The target is a TetR/AcrR family transcriptional regulator from Micromonosporaceae, annotated as the repressor of the nem operon; the sequence used here may be just one domain. Its binding site is a mostly helical surface of tyrosines and leucines bordered by charged side chains.

Target sequence: MARTREFDLDTAVDAAMGVFRAKGYEGASMRDLAEATNLGSGSLYAAFGSKEGLYLAALDRYRHGTPPHW

Starting minibinder, 78 residues: SRAELVGYMSMLLDLYLHYRRMAADPRASEARKRELRRNEERVLEEDFEIAEEVYREAGGGPKEELLARMLAKKAARQ

The two are predicted to dock like this:
């Protein structure tokens, strides 16, 4: 059965947030992100466009997270 | 929560500093610099203004000092 892309993407963004917090934007490699998200680098590029795109998604999640997060 | 706000502002500052380094890099193309500014404006405008204001006031400096100043400015605006 196919899963919706939104569920997979939300999980990927959560994992990426951890990497970016630990290593910073420039210090995090796509390899680090692929490992943390359990996705191939190609899948990350297809979903987010770039490392910058994934980073912006992570920042946006902080801004639009649940009320207990903010 | 305070921890989540700190995490957000820390990540935002890292991206802001990255954009500053790219803008200062003579090898970066003007097309890439315009793309980065467009993304900054679309998503993070208000919070990037805080980062820029803090950076200007402090004259740069260690990330930890810039972050503390950003958190203080964010709190003052609420």
């Amino acid at each position: 059965m196919a899963r919706t892309r939104e569920f997979d993407l939300d999980t990927a963004v959560d994992a990426a947030m951890g990497v970016f917090r630990a290593k910073g934007y420039e210090g995090a490699s796509m390899r680090d992100l692929a490992e943390a998200t359990n996705l191939g680098s190609g899948s990350l590029y297809a979903a987010f466009g770039s490392k910058e795109g994934l980073y912006l998604a992570a920042l946006d999640r902080y801004r639009h997270g649940t009320p207990p997060h903010w | 929560s305070r921890a989540e706000l700190v995490g957000y502002m820390s990540m935002l500052l890292d991206l802001y500093l990255h954009y500053r380094r790219m803008a200062a890099d003579p090898r970066a193309s003007e097309a890439r610099k315009r793309e980065l500014r467009r993304n900054e404006e679309r998503v993070l405008e208000e919070d990037f203004e805080i980062a820029e204001e803090v950076y200007r006031e402090a004259g740069g400096g260690p990330k930890e000092e810039l972050l503390a100043r950003m958190l203080a400015k964010k709190a003052a605006r609420q």

The binder initially presents its first helix to this surface. Its Leu5, Tyr8, Met11 and Leu15 cover a patch that includes target Tyr25, Tyr55, Leu59, Tyr62 and Trp70. Further along, binder His18 and Arg21 engage target Glu26, while binder Tyr19 and Asn39 hydrogen-bond to target Glu52.

All structures here are modeled, so every effect on binding is a prediction rather than a measurement. Each mutant is built on and compared with the current lead, which at first is the starting design.

## Mutant 1: D14Q+H18R

Computationally, the binder carrying D14Q+H18R binds far less favorably than the current lead. Binder Asp14 only grazes the target, but His18 rests against target Tyr25 and hydrogen-bonds to Glu26. Arginine could pair with a glutamate in principle, yet the mutant cannot be placed reliably, and either mutation could be responsible.

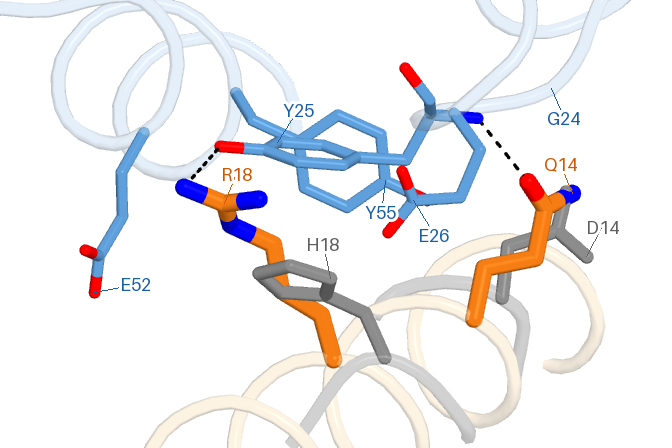
H18R and D14Q near target Tyr25, Glu26 and Tyr55, with old side chains in gray, new ones in orange and target residues in blue. In every panel, a dashed line is a polar contact in that particular model; the text counts only contacts that most of the models share.

## Mutant 2: L12V+D14G

The predicted effect of L12V+D14G on binding is strongly unfavorable. Both binder positions are peripheral: Leu12 brushes target Leu59, and Asp14 skims target Gly24, Tyr25 and Tyr55. No dependable complex emerges. Valine and especially glycine are poor helix formers, so the cost may lie in destabilizing the binding helix.

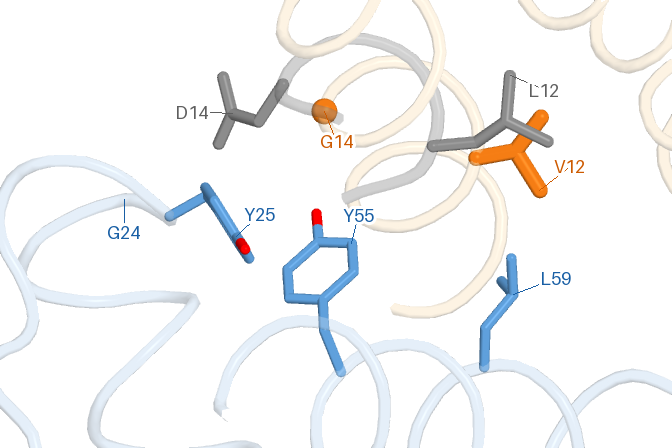
L12V and D14G beside target Gly24, Tyr25, Tyr55 and Leu59.

## Mutant 3: S1G+R21F

For binding to the target, S1G+R21F is predicted to be harmful. The binder's terminal Ser1 hardly reaches target His69, whereas its Arg21 forms a salt bridge with target Glu26. Neither replacement keeps a lasting contact. Phenylalanine has no charge to offer a carboxylate, making the lost bridge the likelier cause.

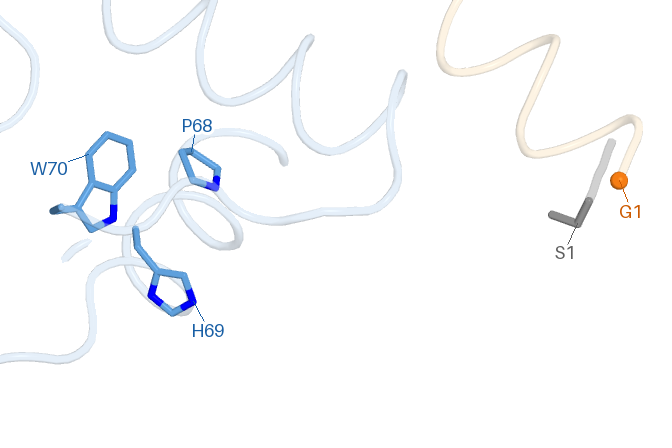
S1G near target Pro68, His69 and Trp70.

## Mutant 4: G7A+E35A

Predicted affinity improves after G7A+E35A. In the binder's first helix, Gly7 lies at the fringe of target Arg21 and Tyr62, and the new Ala7 settles against Tyr62. An added methyl group can both fill a small gap and steady a helix.

Binder position 35, in the second helix, has no lasting target contact before or after, although an indirect contribution is possible. Both mutations carry forward into the current lead.

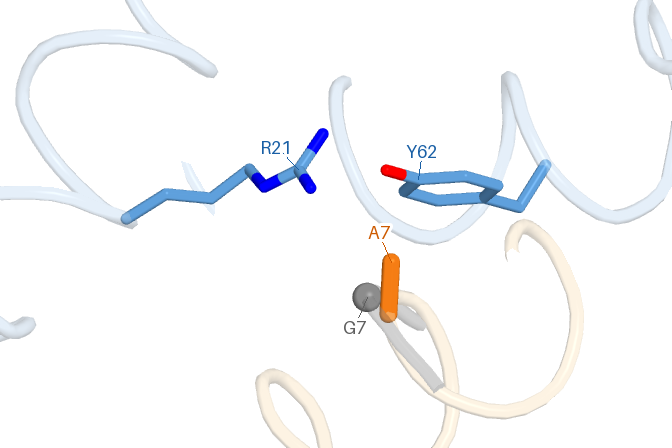
G7A beside target Arg21 and Tyr62.

## Mutant 5: Y8M+L12Q

Y8M+L12Q is flagged for a large predicted loss of affinity. Binder Tyr8 lies against target Leu59, Tyr62, Arg63 and Trp70, while binder Leu12 makes only glancing contact. The mutant's placement is uncertain. Flexible methionine may be a poor substitute for a broad aromatic ring, but this pair alone cannot separate the two mutations.

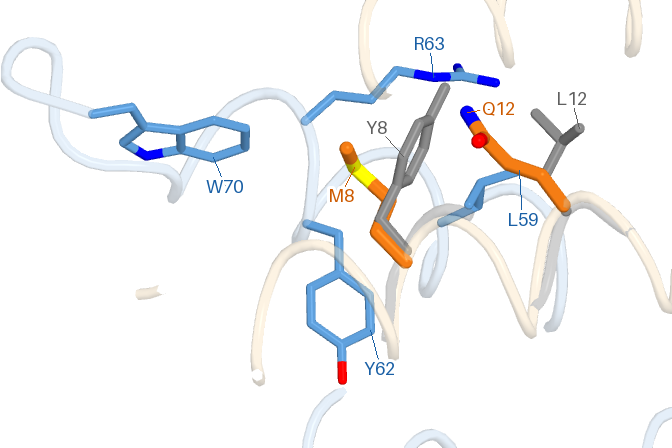
Y8M and L12Q with target Leu59, Tyr62, Arg63 and Trp70.

## Mutant 6: D14V+R21T

In the models, the binder carrying D14V+R21T binds much less well than the current lead. Binder Asp14 lightly meets target Gly24 and Tyr55, and binder Arg21 pairs with target Glu26. There is no trustworthy new arrangement to inspect. Plausibly, removing the positive charge and adding two beta-branched residues, which fit helices poorly, both hurt.

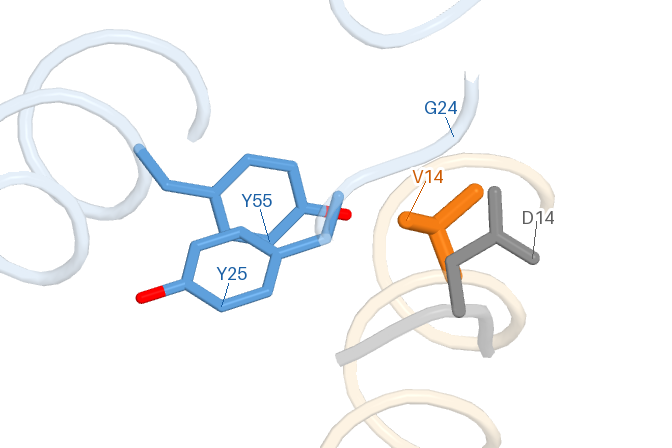
D14V near target Gly24, Tyr25 and Tyr55.

## Mutant 7: L12Q+E40M

The computed effect of L12Q+E40M on binding is favorable. Binder Gln12 brushes target Leu59 just as leucine did, and position 40 in the second helix holds no steady contact as either residue. The visible gain is elsewhere: Glu45, in a binder loop, now forms a salt bridge with target Arg63.

The benefit may therefore be indirect, and neither mutation can take sole credit. Both join the current lead. Since Gln12 is tolerated here, Y8M becomes the likelier culprit in mutant 5.

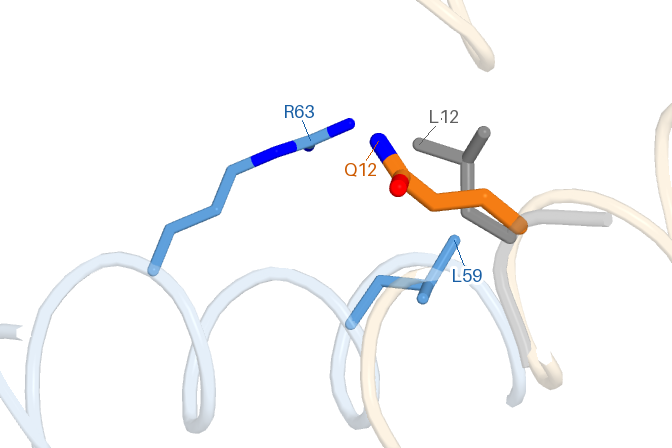
L12Q beside target Leu59 and Arg63.

## Mutant 8: Y8L+R21V

For modeled binding, Y8L+R21V is very harmful. It replaces binder Tyr8, which covers target Leu59, Tyr62 and Arg63, and removes the charge that pairs with target Glu26. No convincing complex results, perhaps because the helix loses its hold at both ends of the site.

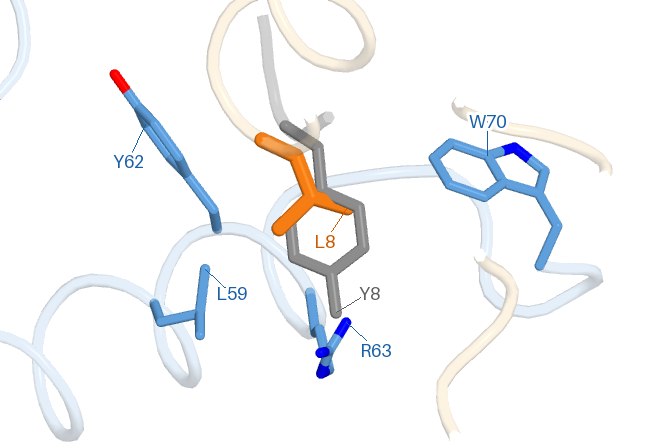
Y8L with target Leu59, Tyr62, Arg63 and Trp70.

## Mutant 9: M11V+Y19W

Expected affinity after M11V+Y19W is sharply reduced. Binder Met11 nestles among target Arg21, Tyr55, Leu59 and Tyr62, with a backbone hydrogen bond to Tyr55, while binder Tyr19 hydrogen-bonds to target Glu52. The new contacts cannot be read with confidence. Valine lacks methionine's reach and tryptophan lacks tyrosine's hydroxyl, so either could explain the decline.

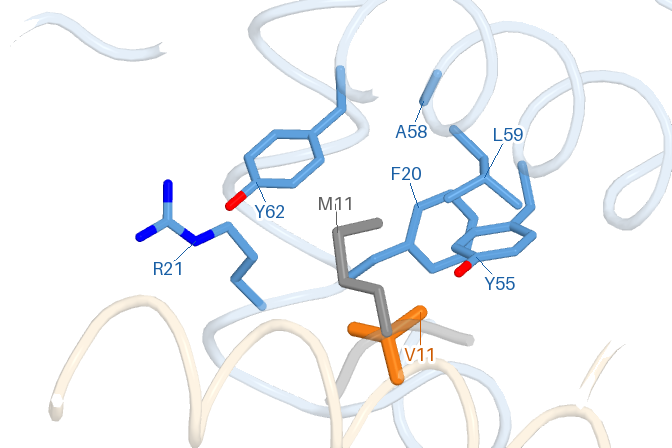
M11V among target Phe20, Arg21, Tyr55, Ala58, Leu59 and Tyr62.

## Mutant 10: L15I+E45M

The prediction for L15I+E45M points to a large affinity loss. Binder Leu15 fits against target Tyr25, Tyr55 and Leu56, and binder Glu45 pairs with target Arg63. The mutant has no well-defined binding mode. Isoleucine branches closer to the backbone than leucine and may fit poorly, while methionine cannot sustain the salt bridge.

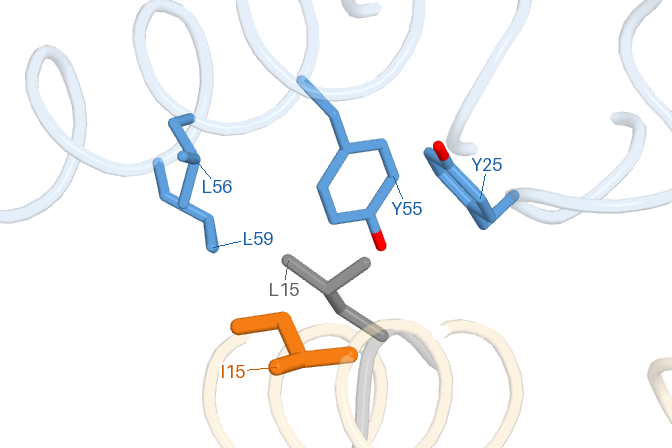
L15I laid onto the earlier design's pose, beside target Tyr25, Tyr55, Leu56 and Leu59.

## Mutant 11: Y8V+H18T

Computationally, the Y8V+H18T binder compares very unfavorably with the current lead. Binder Val8 loses tyrosine's contact with target Tyr62 and only skims Met17, Leu59 and Arg63. Binder Thr18 still meets target Tyr25 but drops the hydrogen bond to Glu26. Both replacements seem too short, and a new contact between binder Met11 and target Met17 does not compensate.

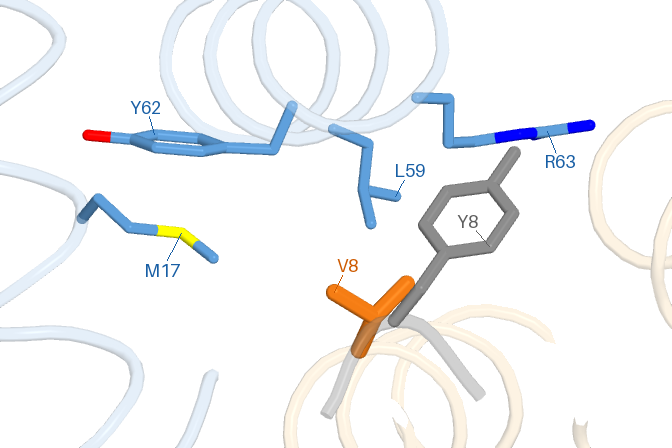
Y8V with target Met17, Leu59, Tyr62 and Arg63.

## Mutant 12: E4R+E45L

The predicted effect of E4R+E45L on binding is roughly neutral. Binder Glu4, early in the first helix, scarcely reaches target Tyr62 and Thr66. Arg4 hydrogen-bonds to the backbone of target Tyr62 and lies against that residue, Pro67 and Trp70. Meanwhile, binder Leu45 trades the salt bridge with target Arg63 for simple packing.

A gain and a loss may cancel, or both may be small. The current lead stays, and neither mutation is kept.

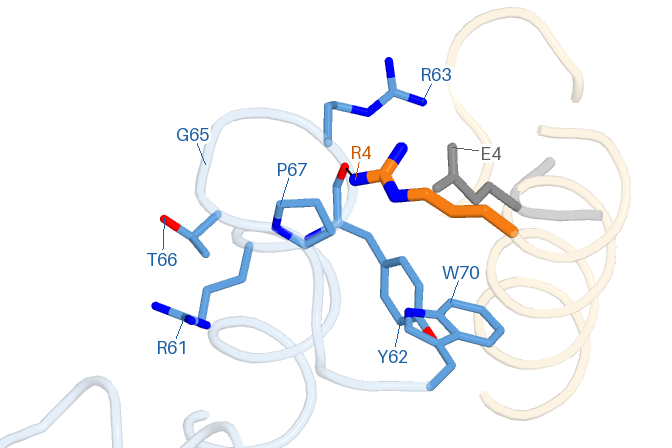
E4R near target Tyr62, Thr66, Pro67 and Trp70.

## Mutant 13: R21V+N39Y

For target binding, R21V+N39Y is expected to be severely damaging. Valine cannot replace binder Arg21 as the charged partner of target Glu26. Binder Asn39, in the second helix, now only grazes target Glu52, and a bulky tyrosine might crowd that edge. Without a reliable complex, crowding remains a guess.

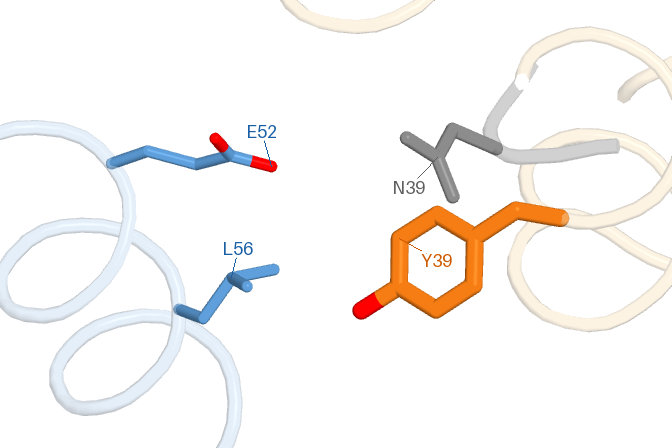
N39Y superimposed on the earlier design's pose, near target Glu52 and Leu56.

## Mutant 14: A7F+L15F

Modeled affinity falls steeply after A7F+L15F. Binder Ala7 already touches target Tyr62, and binder Leu15 already sits against target Tyr25, Tyr55 and Leu56. The mutant cannot be confidently positioned. Phenylalanine suits an aromatic surface chemically, but one or both sites may lack room for its ring.

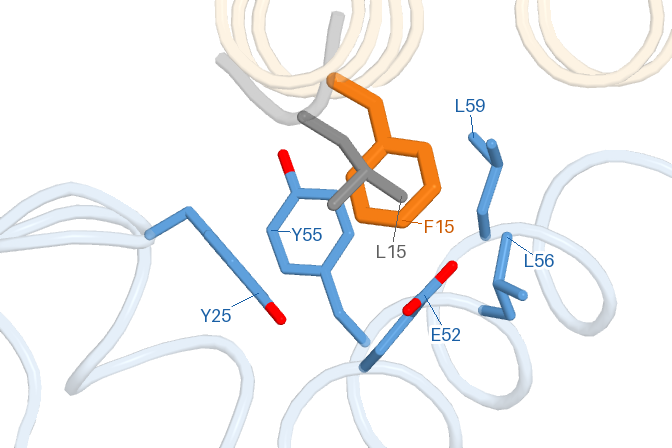
L15F among target Tyr25, Glu52, Tyr55, Leu56 and Leu59.

## Mutant 15: H18I+Y19K

H18I+Y19K is flagged for a major drop in computed affinity. Binder His18 and Tyr19 each combine packing with a hydrogen bond, to target Glu26 and Glu52 respectively. Isoleucine's side chain cannot make such a bond, and lysine offers a complementary charge but no ring. These losses may matter, though the new geometry is unresolved.

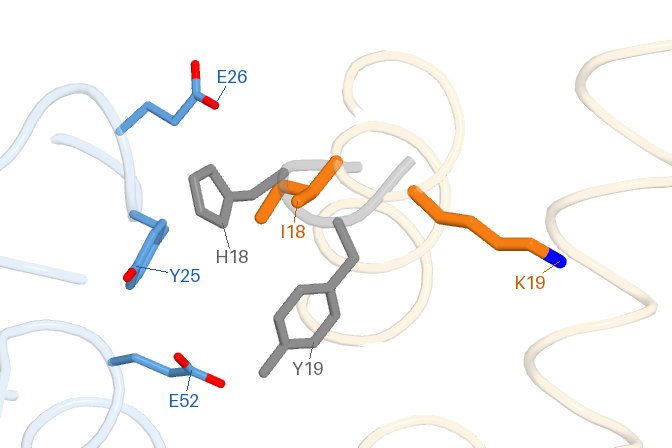
H18I and Y19K overlaid on the earlier design's pose, with target Tyr25, Glu26 and Glu52.

## Mutant 16: L15A+Y19L

The binder carrying L15A+Y19L is predicted to bind far more weakly than the current lead. Its Ala15 still meets target Tyr25 and Tyr55 but misses Leu56, and its Leu19 touches target Glu52 without a hydrogen bond.

The whole binder shifts. Its Tyr8 leaves target Arg63, its Met11 exchanges target Leu59 for Met17 and Phe20, and its Arg42 gains a backbone hydrogen bond with target Arg63. This suggests that the original pair helps seat the entire helix.

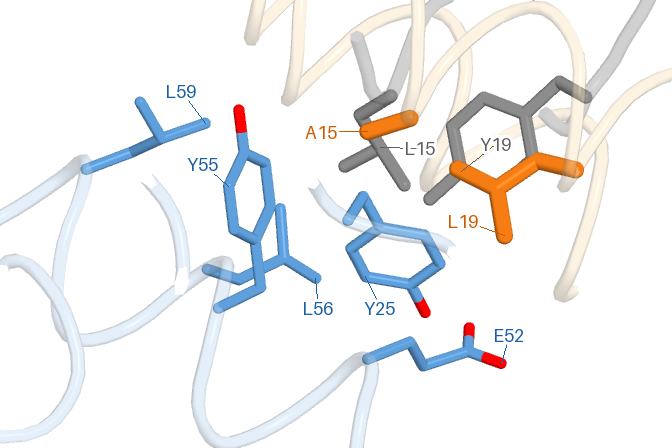
L15A and Y19L with target Tyr25, Glu52, Tyr55, Leu56 and Leu59.

## Mutant 17: H18E+R21K

The modeled effect of H18E+R21K on binding is highly unfavorable. Binder His18 and Arg21 both engage target Glu26. Glutamate at position 18 would probably repel that residue, while lysine keeps arginine's charge but changes its reach and bonding geometry. No dependable structure is available to test either idea.

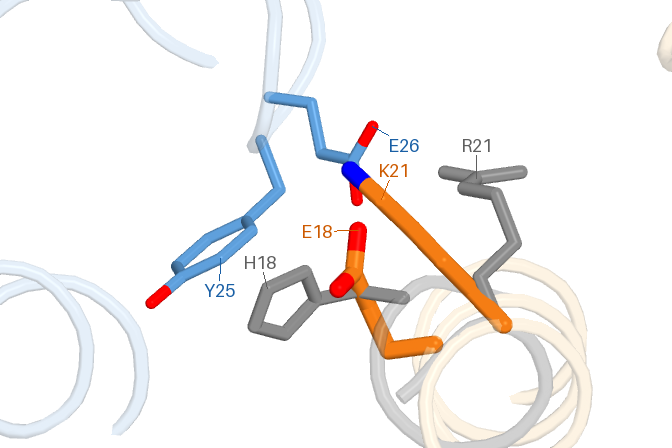
H18E and R21K placed on the earlier design's pose, beside target Tyr25 and Glu26.

## Mutant 18: Y8Q+V43Q

The prediction for Y8Q+V43Q signals a large affinity loss. Binder Gln8 retains target Tyr62 but gives up Leu59 and Arg63. In the second helix, binder Gln43 skims target Leu59, as valine did, and also Arg63.

Binder Met11 and Gln12 gain packing with target Ala58 and Leu59 respectively, but binder Leu15 loses target Leu56 and the binder's Glu45 salt bridge breaks. Removing the ring plausibly drives this rearrangement, although V43Q may contribute.

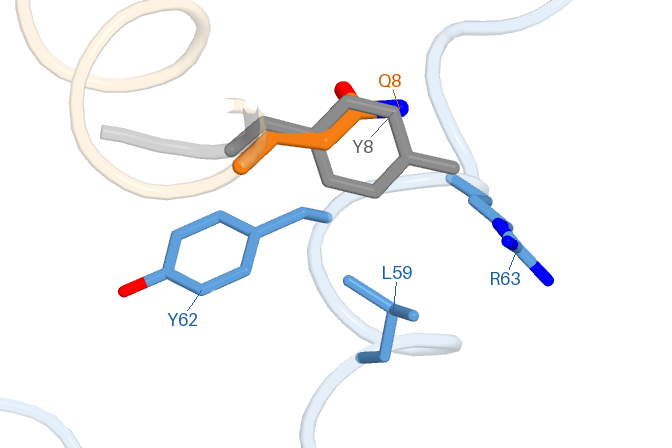
Y8Q beside target Leu59, Tyr62 and Arg63.

The best design overall is mutant 7, which carries G7A+L12Q+E35A+E40M relative to the start. It is predicted to bind far better than the starting design, and its interface is modeled with confidence.

Final sequence: SRAELVAYMSMQLDLYLHYRRMAADPRASEARKRALRRNMERVLEEDFEIAEEVYREAGGGPKEELLARMLAKKAARQ

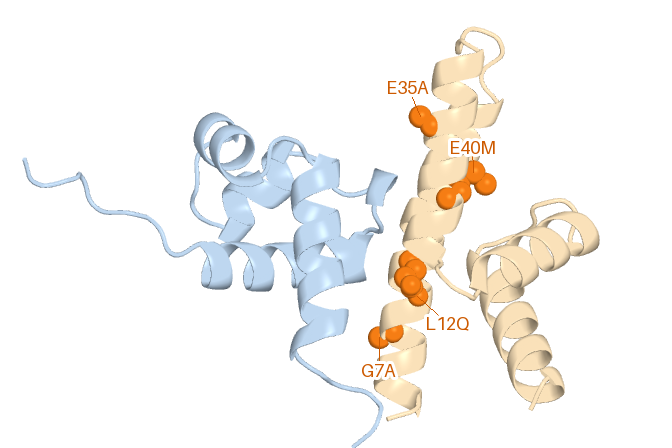
The final complex, with the target in pale blue, the binder in pale orange and side chains that differ from the start as orange spheres.

Against this target, the predictions favor a helix with a closely fitted hydrophobic face. On the binder, that means a small alanine at 7 against target Tyr62, a broad tyrosine at 8 across target Leu59, Tyr62 and Arg63, a long methionine at 11 reaching target Tyr55 and Leu59, and leucine at 15 against target Tyr25, Tyr55 and Leu56.

Around that face, they favor matched polar partners: binder His18 and Arg21 for target Glu26, and binder Tyr19 for target Glu52. Binder Glu45 pairs with target Arg63, though leucine there does about as well when accompanied by binder Arg4. Binder Gln12, Ala35 and Met40 accompany the gains with little or no direct contact.

Because the mutations come in pairs, these single-position preferences remain inferences. The predictions argue against removing the ring at binder position 8, shortening 11, reshaping 15, placing a large ring at 7, or disturbing the partners of the target's glutamates. Even the lightly engaged binder Asp14 is best left in place, since every mutant that replaces it is predicted to bind much more weakly.